An antibody Fv against the deaminase TdcF

The antibody covers a mostly helical face of TdcF, a reactive intermediate deaminase from Bacteroidota. This surface mixes acidic side chains, histidines and a small hydrophobic patch, with two arginines contributed by strands.

Target sequence: MKHKILTEKAPQPSGNYSQAIQVENLVFISGQLPIKDNILLLDDHHNACRQCLENISNICIAAGGTINDIVKLNVYYTDVNYSIALDEVITEFFEAPFPARIRLGVTVISKGAKIEIDAIMCKKK

Starting Fv: VH: QVQLVQSGAEVKKPGASVKVSCKASGYTFTSYSINWVRQAPRQGLEWMGMIFPSTGVARYAQKFKDRVTMTRDTSTSTVYMELSSLRSEDTAVYYCARFPWYITPDDGRDYWGQGTLVTVSS VL: DIVMTQTPLSLSVTPGQPASISCRSSESLLSDDDFNYLYWYLHKPGQPPQLLIYLASYRASGVPDRFSGSGSGTDFTLKISRVEAEDVGVYYCMQRRGGRYTFGGGTKVEIK

Here is the predicted structure of the unmutated complex.
Amino acid sequence: MKHKILTEKAPQPSGNYSQAIQVENLVFISGQLPIKDNILLLDDHHNACRQCLENISNICIAAGGTINDIVKLNVYYTDVNYSIALDEVITEFFEAPFPARIRLGVTVISKGAKIEIDAIMCKKK
Amino acid sequence: QVQLVQSGAEVKKPGASVKVSCKASGYTFTSYSINWVRQAPRQGLEWMGMIFPSTGVARYAQKFKDRVTMTRDTSTSTVYMELSSLRSEDTAVYYCARFPWYITPDDGRDYWGQGTLVTVSS
Amino acid sequence: DIVMTQTPLSLSVTPGQPASISCRSSESLLSDDDFNYLYWYLHKPGQPPQLLIYLASYRASGVPDRFSGSGSGTDFTLKISRVEAEDVGVYYCMQRRGGRYTFGGGTKVEIK
């Protein structure tokens, strides 16, 4: 049985999707754009990466855990400098062992964003 | 223009602590980590750790983790590095730095403070 | 922590001649973005370290084109095509691939 996770501390879903869905102890987190207070962060590579992870962190908290429960990150970028900045920013939020990860360069991300990150959380127990 | 300005030289006795400040300007303080690097006389460069001003999270080199504390004050755009239980081998110049993370034709540079000499002598 | 080993420990170079410095890491510095997180610095007494090369092969702003970096994975090289008097100092490699950064032991370059 799937359960909807929703927090006001991350961007609200604006279409036919959930912010996150829990099935048993796994939480599938939707792609997080670097949006804070309805403003898209475009000009600072580090801040954009950080905001994506902060949105994910807030969703983890709403699901009853923390960002340290993330086991997988999927990263999409239109500018490689976001990918490079993420390597520093990831150490702000995680220590070893780091989440499993894929990073892909893509042509376009919605709303004109230049980075998007989705994640899988595994709750303890 | 990005600037990192450090506090002045200090002389300390063994067993004391030292706290070096690094005031940042010319950029969004909370965007980048600040790193601390030292060089003792006739020694190589050593990375001591870094702090993320946004969250206050610090990551320390294994060698220093039990003696170093890094903090920040976002209201003054200042980071601090405190090294405790000083020994004579801690005599060194201590630098704060913002490291580069981008690829563009004109953006491959880092920014360093002027250095702070800490002398530990009995 | 990732161990960085530099060779040689020192070089004496006739002005105008080439120099080559090797850096080896205990773990691969190649990330899943295909970049090698390896950096070269020149440190002169009384000055902060000066970045020469970032991400293994990119020259830092203002660095002359006689400096070049190459290598991937665990083996990296800094080359100076023609050593000049201003190039005297200690050269360091540094890795930023691990969660904690480390410098190599340094290579002192002197002019004969």
């Amino acid at each position: 049985m799937k359960h909807k996770i929703l927090t006001e501390k991350a961007p609200q879903p604006s279409g036919n999707y959930s912010q996150a869905i829990q099935v048993e102890n796994l939480v599938f987190i939707s792609g997080q754009l670097p949006i804070k207070d309805n403003i898209l962060l475009l000009d600072d590579h580090h801040n954009a990466c950080r905001q994506c992870l902060e949105n994910i962190s807030n969703i983890c908290i709403a699901a009853g855990g923390t960002i340290n429960d993330i086991v997988k990150l999927n990263v999409y970028y239109t500018d490689v400098n976001y990918s490079i900045a993420l390597d520093e920013v990831i150490t702000e939020f995680f220590e070893a062992p780091f989440p499993a990860r894929i990073r892909l360069g893509v042509t376009v991300i919605s709303k004109g964003a230049k980075i998007e990150i989705d994640a899988i959380m595994c709750k303890k127990k | 223009q990005v600037q990192l300005v450090q506090s002045g030289a200090e002389v300390k006795k063994p067993g004391a602590s030292v706290k070096v400040s690094c005031k940042a300007s010319g950029y969004t303080f909370t965007s980048y980590s600040i790193n601390w690097v030292r060089q003792a006389p006739r020694q190589g460069l050593e990375w001591m750790g870094m702090i993320f001003p946004s969250t206050g999270v610090a990551r320390y080199a294994q060698k220093f983790k039990d003696r170093v504390t890094m903090t920040r004050d976002t209201s003054t755009s200042t980071v601090y590095m405190e090294l405790s239980s000083l020994r004579s081998e801690d005599t060194a110049v201590y630098y704060c730095a913002r490291f580069p993370w981008y690829i563009t034709p004109d953006d491959g540079r880092d920014y360093w403070g002027q250095g702070t000499l800490v002398t530990v002598s009995s | 922590d990732i161990v960085m080993t530099q060779t040689p420990l020192s070089l004496s170079v006739t002005p105008g001649q080439p120099a080559s410095i090797s850096c080896r890491s205990s773990e691969s510095l190649l990330s899943d973005d295909d970049f090698n997180y390896l950096y070269w610095y020149l440190h002169k007494p009384g000055q902060p370290p000066q970045l020469l090369i970032y991400l293994a092969s990119y020259r830092a702003s203002g660095v002359p084109d006689r400096f070049s970096g190459s290598g991937s994975g665990t083996d990296f090289t800094l080359k100076i095509s023609r050593v000049e008097a201003e190039d005297v100092g200690v050269y360091y490699c540094m890795q930023r691939r691990g969660g904690r950064y480390t410098f190599g032991g340094g290579t002192k370059v002197e002019i004969k």

None of these antibodies has been made or assayed; structures and outcomes alike are computed. Numbering is sequential along each chain. Antibody residues are marked heavy-chain or light-chain, and unmarked residues belong to the target. Each design is built on and compared with the reference, the best design so far.

Light-chain S31R+D32E is predicted to bind far more weakly than the starting reference. The original serine hydrogen-bonds to Asp87 and Arg103, and the aspartate forms salt bridges with Arg101 and Arg103. The variant cannot be placed reliably. An added positive charge beside two target arginines may be unfavorable, but the substitutions cannot be judged separately.

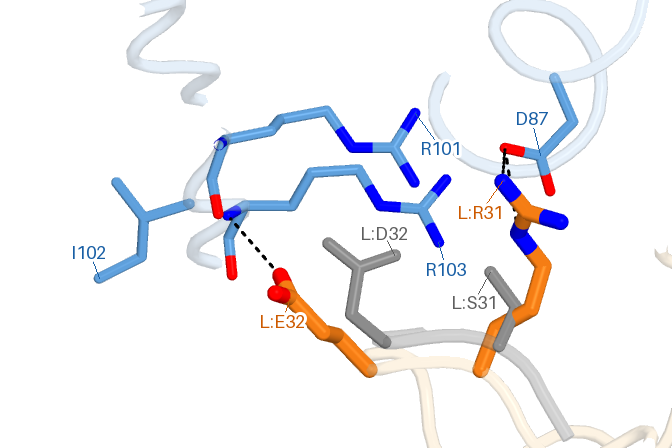
Light-chain S31R+D32E beside Asp87, Arg101 and Arg103, with old side chains gray, new ones orange and target residues blue. Throughout, dashed lines are the polar contacts of just the one model drawn; a bond that most other predictions lack is treated as absent in the text.

Heavy-chain F52Y comes out behind in the prediction. Phenylalanine lies against Glu88, Thr91 and Glu92. Tyrosine keeps that packing and adds hydrogen bonds to Thr91 and the Glu88 backbone. Other contacts come and go, with heavy-chain Trp101 leaving Ile84, so accommodating the hydroxyl may cost more than its bonds return.

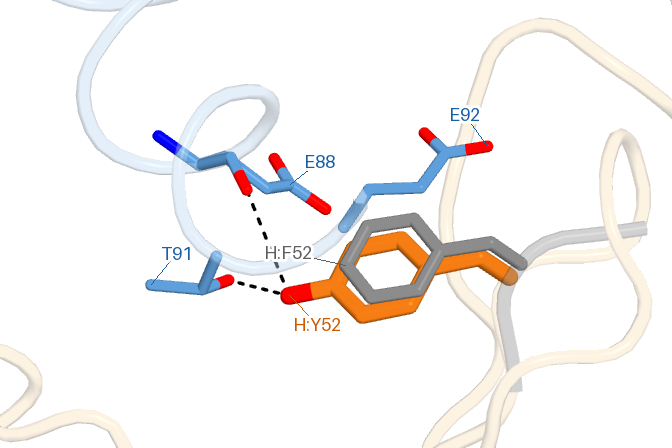
Heavy-chain F52Y with Glu88, Thr91 and Glu92.

Heavy-chain S33I is expected to hurt badly. Serine hydrogen-bonds to Glu88, whereas the isoleucine variant has no dependable binding geometry. A bulky, branched hydrocarbon probably fits poorly where a small hydroxyl meets a carboxylate.

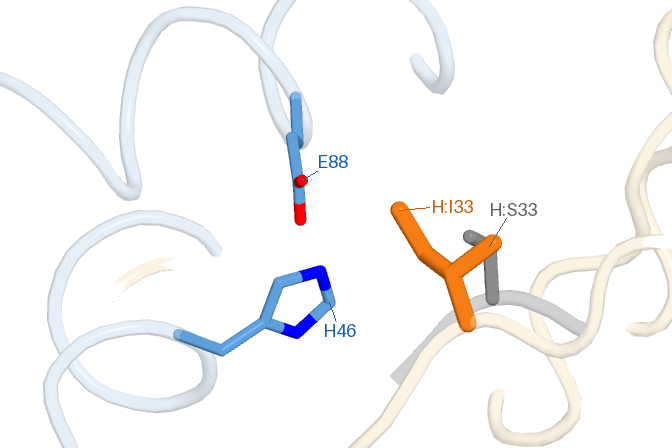
Heavy-chain S33I near His46 and Glu88.

With heavy-chain R59Q + light-chain Y37F, predicted binding is greatly reduced. The arginine pairs with Glu95 and hydrogen-bonds to the backbone of Thr91 and Glu92, while the tyrosine bonds to Asp87. The variant lacks both the charge and the hydroxyl, and its placement is too uncertain to show which matters more.

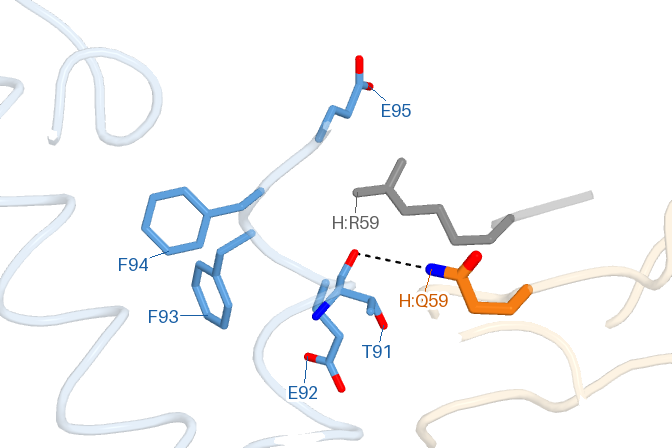
Heavy-chain R59Q beside the stretch from Thr91 to Glu95.

Light-chain Y37Q is predicted to destabilize the complex severely. Tyrosine both rests against Asp87 and hydrogen-bonds to it; with glutamine, no trustworthy arrangement emerges. A flexible amide seems a poor stand-in for the rigid ring, even though it can also donate hydrogen bonds.

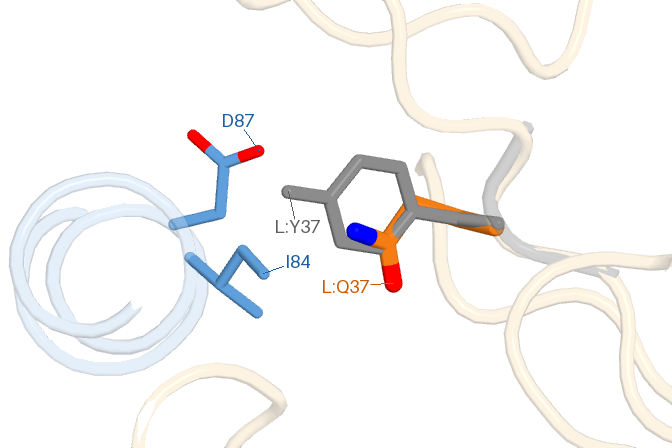
Light-chain Y37Q near Ile84 and Asp87, with the variant laid onto the reference pose.

Heavy-chain T30Y leaves predicted binding essentially unchanged, and the reference stays. Threonine bonds to Arg50 through its backbone, while tyrosine only grazes Asn47 and Arg50. Neither side chain appears to contribute much.

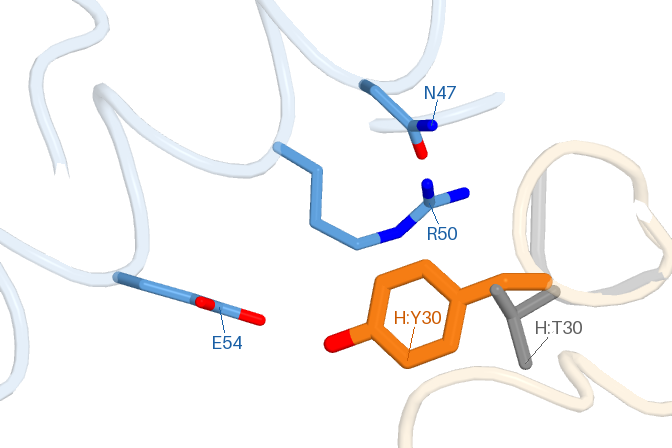
Heavy-chain T30Y near Asn47, Arg50 and Glu54.

Heavy-chain Y102E is predicted to bind more tightly and becomes the reference. Tyrosine contacts His45, His46, Asn81 and Ala85, hydrogen-bonding to His46. Glutamate touches His45 and Asn81 and bonds to His45 instead, while heavy-chain Ser33 gains a backbone bond to Glu88. A carboxylate may suit this polar, histidine-bearing spot better than a broad ring does.

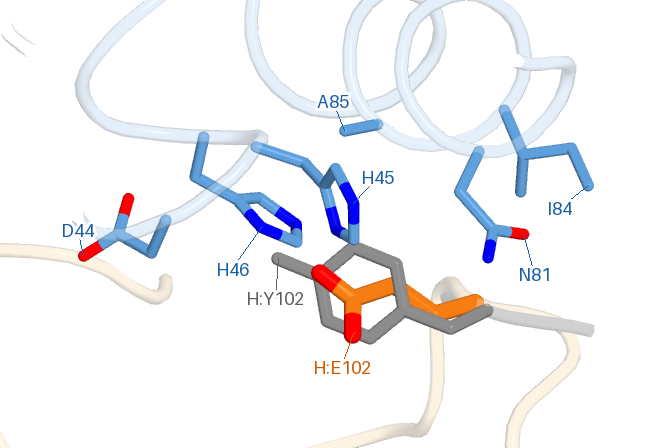
Heavy-chain Y102E among His45, His46, Asn81 and Ala85.

Light-chain R97G comes out ahead in the prediction and is carried forward. Neither residue at this CDR-L3 position holds a steady contact with the target, and light-chain Tyr37 loses its hydrogen bond to Asp87. The contacts do not explain the gain.

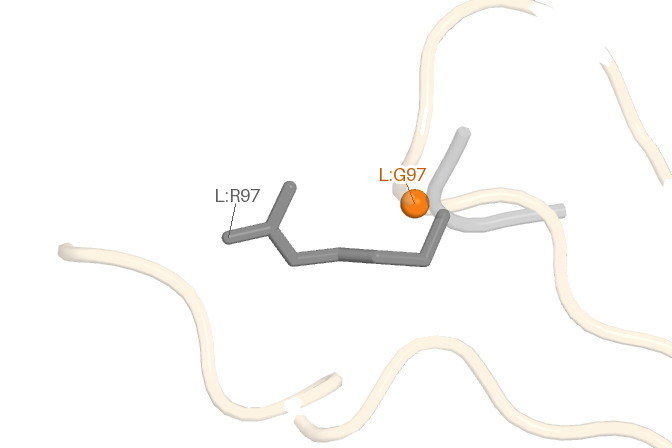
Light-chain R97G, with no target residue close enough to draw.

Heavy-chain S54R + light-chain S31D falls far behind in the prediction. The heavy-chain serine hydrogen-bonds to Arg50 and Glu92; arginine reaches Glu54 but sits near Lys36 and Arg50. The light-chain serine bonds to Arg103; aspartate makes that a salt bridge but approaches Asp87. Each new ion pair thus comes with like charges nearby, whose repulsion may outweigh it.

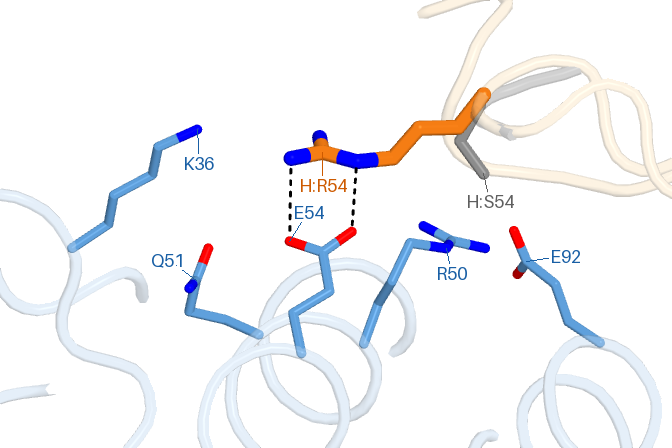
Heavy-chain S54R among Lys36, Arg50, Glu54 and Glu92.

Heavy-chain M50Y + light-chain F35M is expected to hurt. The heavy-chain substitution turns a glancing contact with Thr91 into a hydrogen bond. The light-chain methionine covers Val80 and Ile84 as phenylalanine does, though perhaps less snugly than a flat ring. The contacts do not identify the cause.

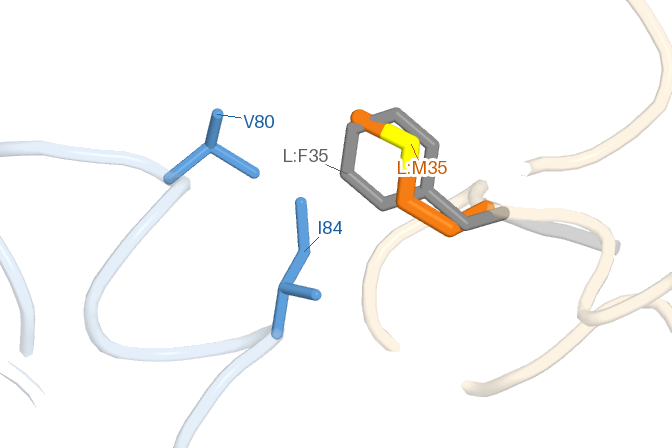
Light-chain F35M beside Val80 and Ile84.

Light-chain Y37L reduces predicted binding. Tyrosine lies against Asp87, which leucine scarcely reaches. Light-chain Ser31 also loses its bond to Arg103, and light-chain Asp32 comes near the like charge of Asp87. Since the tyrosine hydrogen bond is already absent in this reference, the ring itself seems to matter, consistent with the glutamine result.

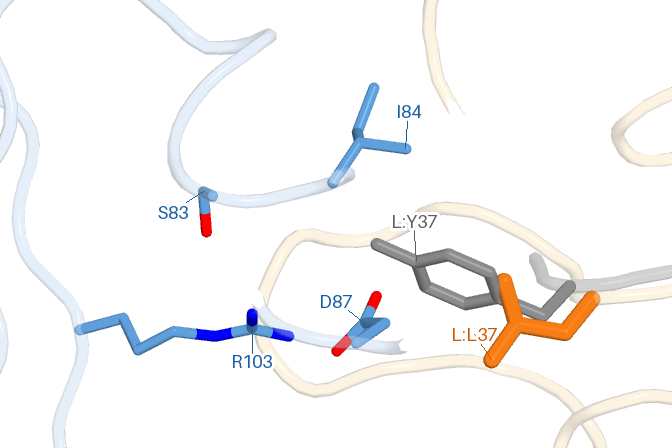
Light-chain Y37L with Ser83, Ile84, Asp87 and Arg103.

Heavy-chain T55S+D107G is predicted to stabilize the complex, and both substitutions enter the reference. Serine keeps threonine's hydrogen bond to Glu92 without its packing. Heavy-chain position 107 has no lasting target contact before or after. Removing a negative charge might help against a largely acidic face, but the contacts offer no clear explanation and neither substitution can take the credit alone.

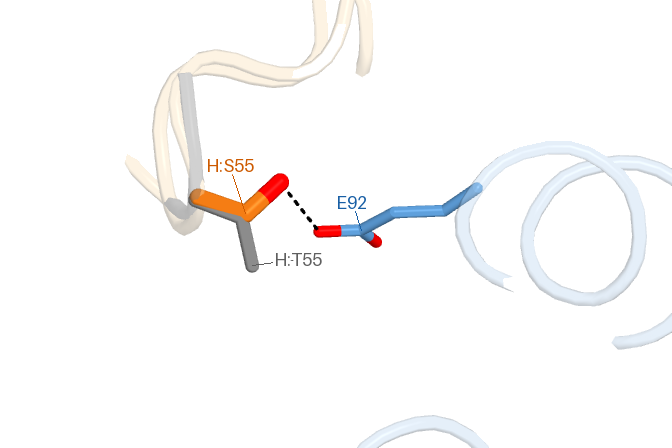
Heavy-chain T55S beside Glu92.

Heavy-chain S33R+I103L is predicted to bind much more weakly. Arginine replaces serine's hydrogen bond to Glu88 with a salt bridge, and leucine retains isoleucine's contacts with Asn81 and Ile84. However, heavy-chain Thr30, Tyr32 and Phe52 lose contacts with Arg50, His46 and Glu88, respectively. Together with S33I, this suggests little room at heavy-chain position 33, although the leucine may also contribute.

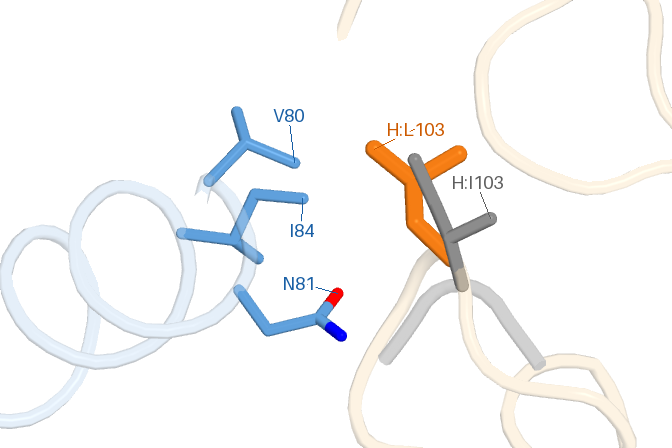
Heavy-chain I103L with Val80, Asn81 and Ile84.

Heavy-chain I103D + light-chain D33Y sharply reduces predicted binding. The new heavy-chain aspartate bonds to His45 but gives up isoleucine's packing on Ile84 and backbone bond to Asn81. The light-chain tyrosine gains packing on Val80 and Ile84 but forfeits a salt bridge with Arg103. Heavy-chain Trp101 and light-chain Phe35 also lose contacts with this hydrophobic patch, so the new ring may disrupt more than it supplies.

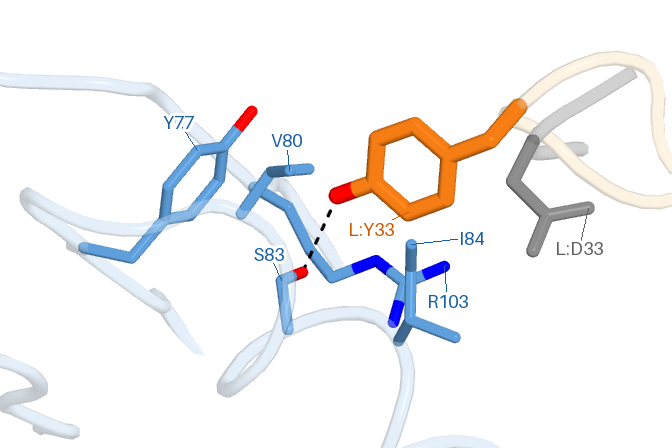
Light-chain D33Y near Val80, Ser83, Ile84 and Arg103, with the old binder laid onto the new pose.

Light-chain D34G comes out about level in the prediction and is not kept. Neither residue engages the target steadily, which may explain why this position tolerates losing its side chain.

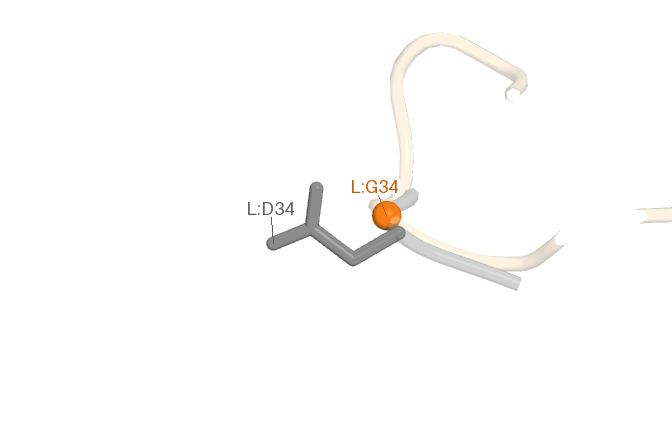
Light-chain D34G, with no target residue near enough to show.

Heavy-chain R59N + light-chain L55S is expected to hurt greatly. Asparagine hydrogen-bonds to Thr91 but lacks arginine's salt bridge with Glu95 and its bond to the Glu92 backbone. Serine loses leucine's faint contact with Ile84, and light-chain Phe35 leaves Val80. Both designs that replace this arginine fare poorly, suggesting that its reach and charge matter, though neither isolates it.

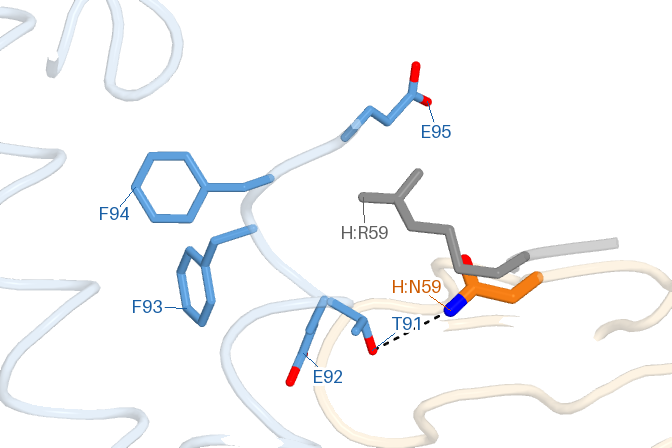
Heavy-chain R59N near Thr91, Glu92 and Glu95.

The best design overall carries heavy-chain T55S+Y102E+D107G and light-chain R97G, and is predicted to bind far more tightly than the start.

Its sequence: VH: QVQLVQSGAEVKKPGASVKVSCKASGYTFTSYSINWVRQAPRQGLEWMGMIFPSSGVARYAQKFKDRVTMTRDTSTSTVYMELSSLRSEDTAVYYCARFPWEITPDGGRDYWGQGTLVTVSS VL: DIVMTQTPLSLSVTPGQPASISCRSSESLLSDDDFNYLYWYLHKPGQPPQLLIYLASYRASGVPDRFSGSGSGTDFTLKISRVEAEDVGVYYCMQRGGGRYTFGGGTKVEIK

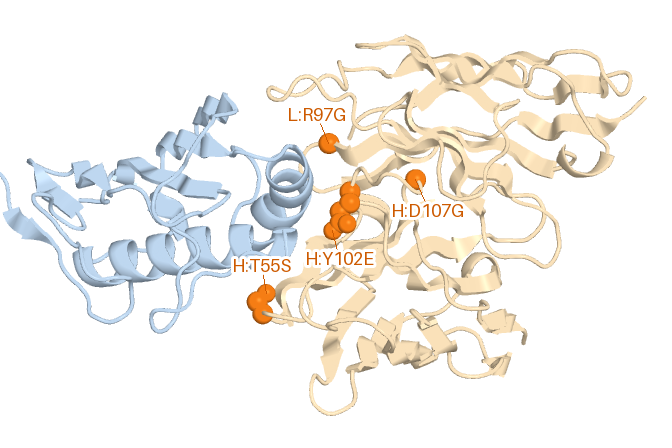
The final complex, with the target pale blue, the binder pale orange and side chains that differ from the start as orange spheres.

Along the target's acidic stretch, the predictions favor small hydroxyl side chains at heavy-chain positions 33, 54 and 55, facing Glu88 and Glu92, with heavy-chain Phe52 packed alongside and heavy-chain Arg59 reaching Glu95. They favor heavy-chain Glu102 beside His45 and the light-chain Tyr37 ring against Asp87. Heavy-chain Trp101 and Ile103 and light-chain Phe35 supply hydrophobic cover around Ile84, while light-chain Ser31, Asp32 and Asp33 meet the arginine pair, Arg101 and Arg103.

The support is most direct at heavy-chain positions 33, 52 and 102 and light-chain position 37, where single substitutions isolate the effect, as one also does for light-chain Gly97 outside the contact surface. The predictions argue against bulk at heavy-chain position 33, against replacing the interface's light-chain aromatic rings, and against adding a hydrogen bond or salt bridge that disturbs neighboring packing or brings like charges together.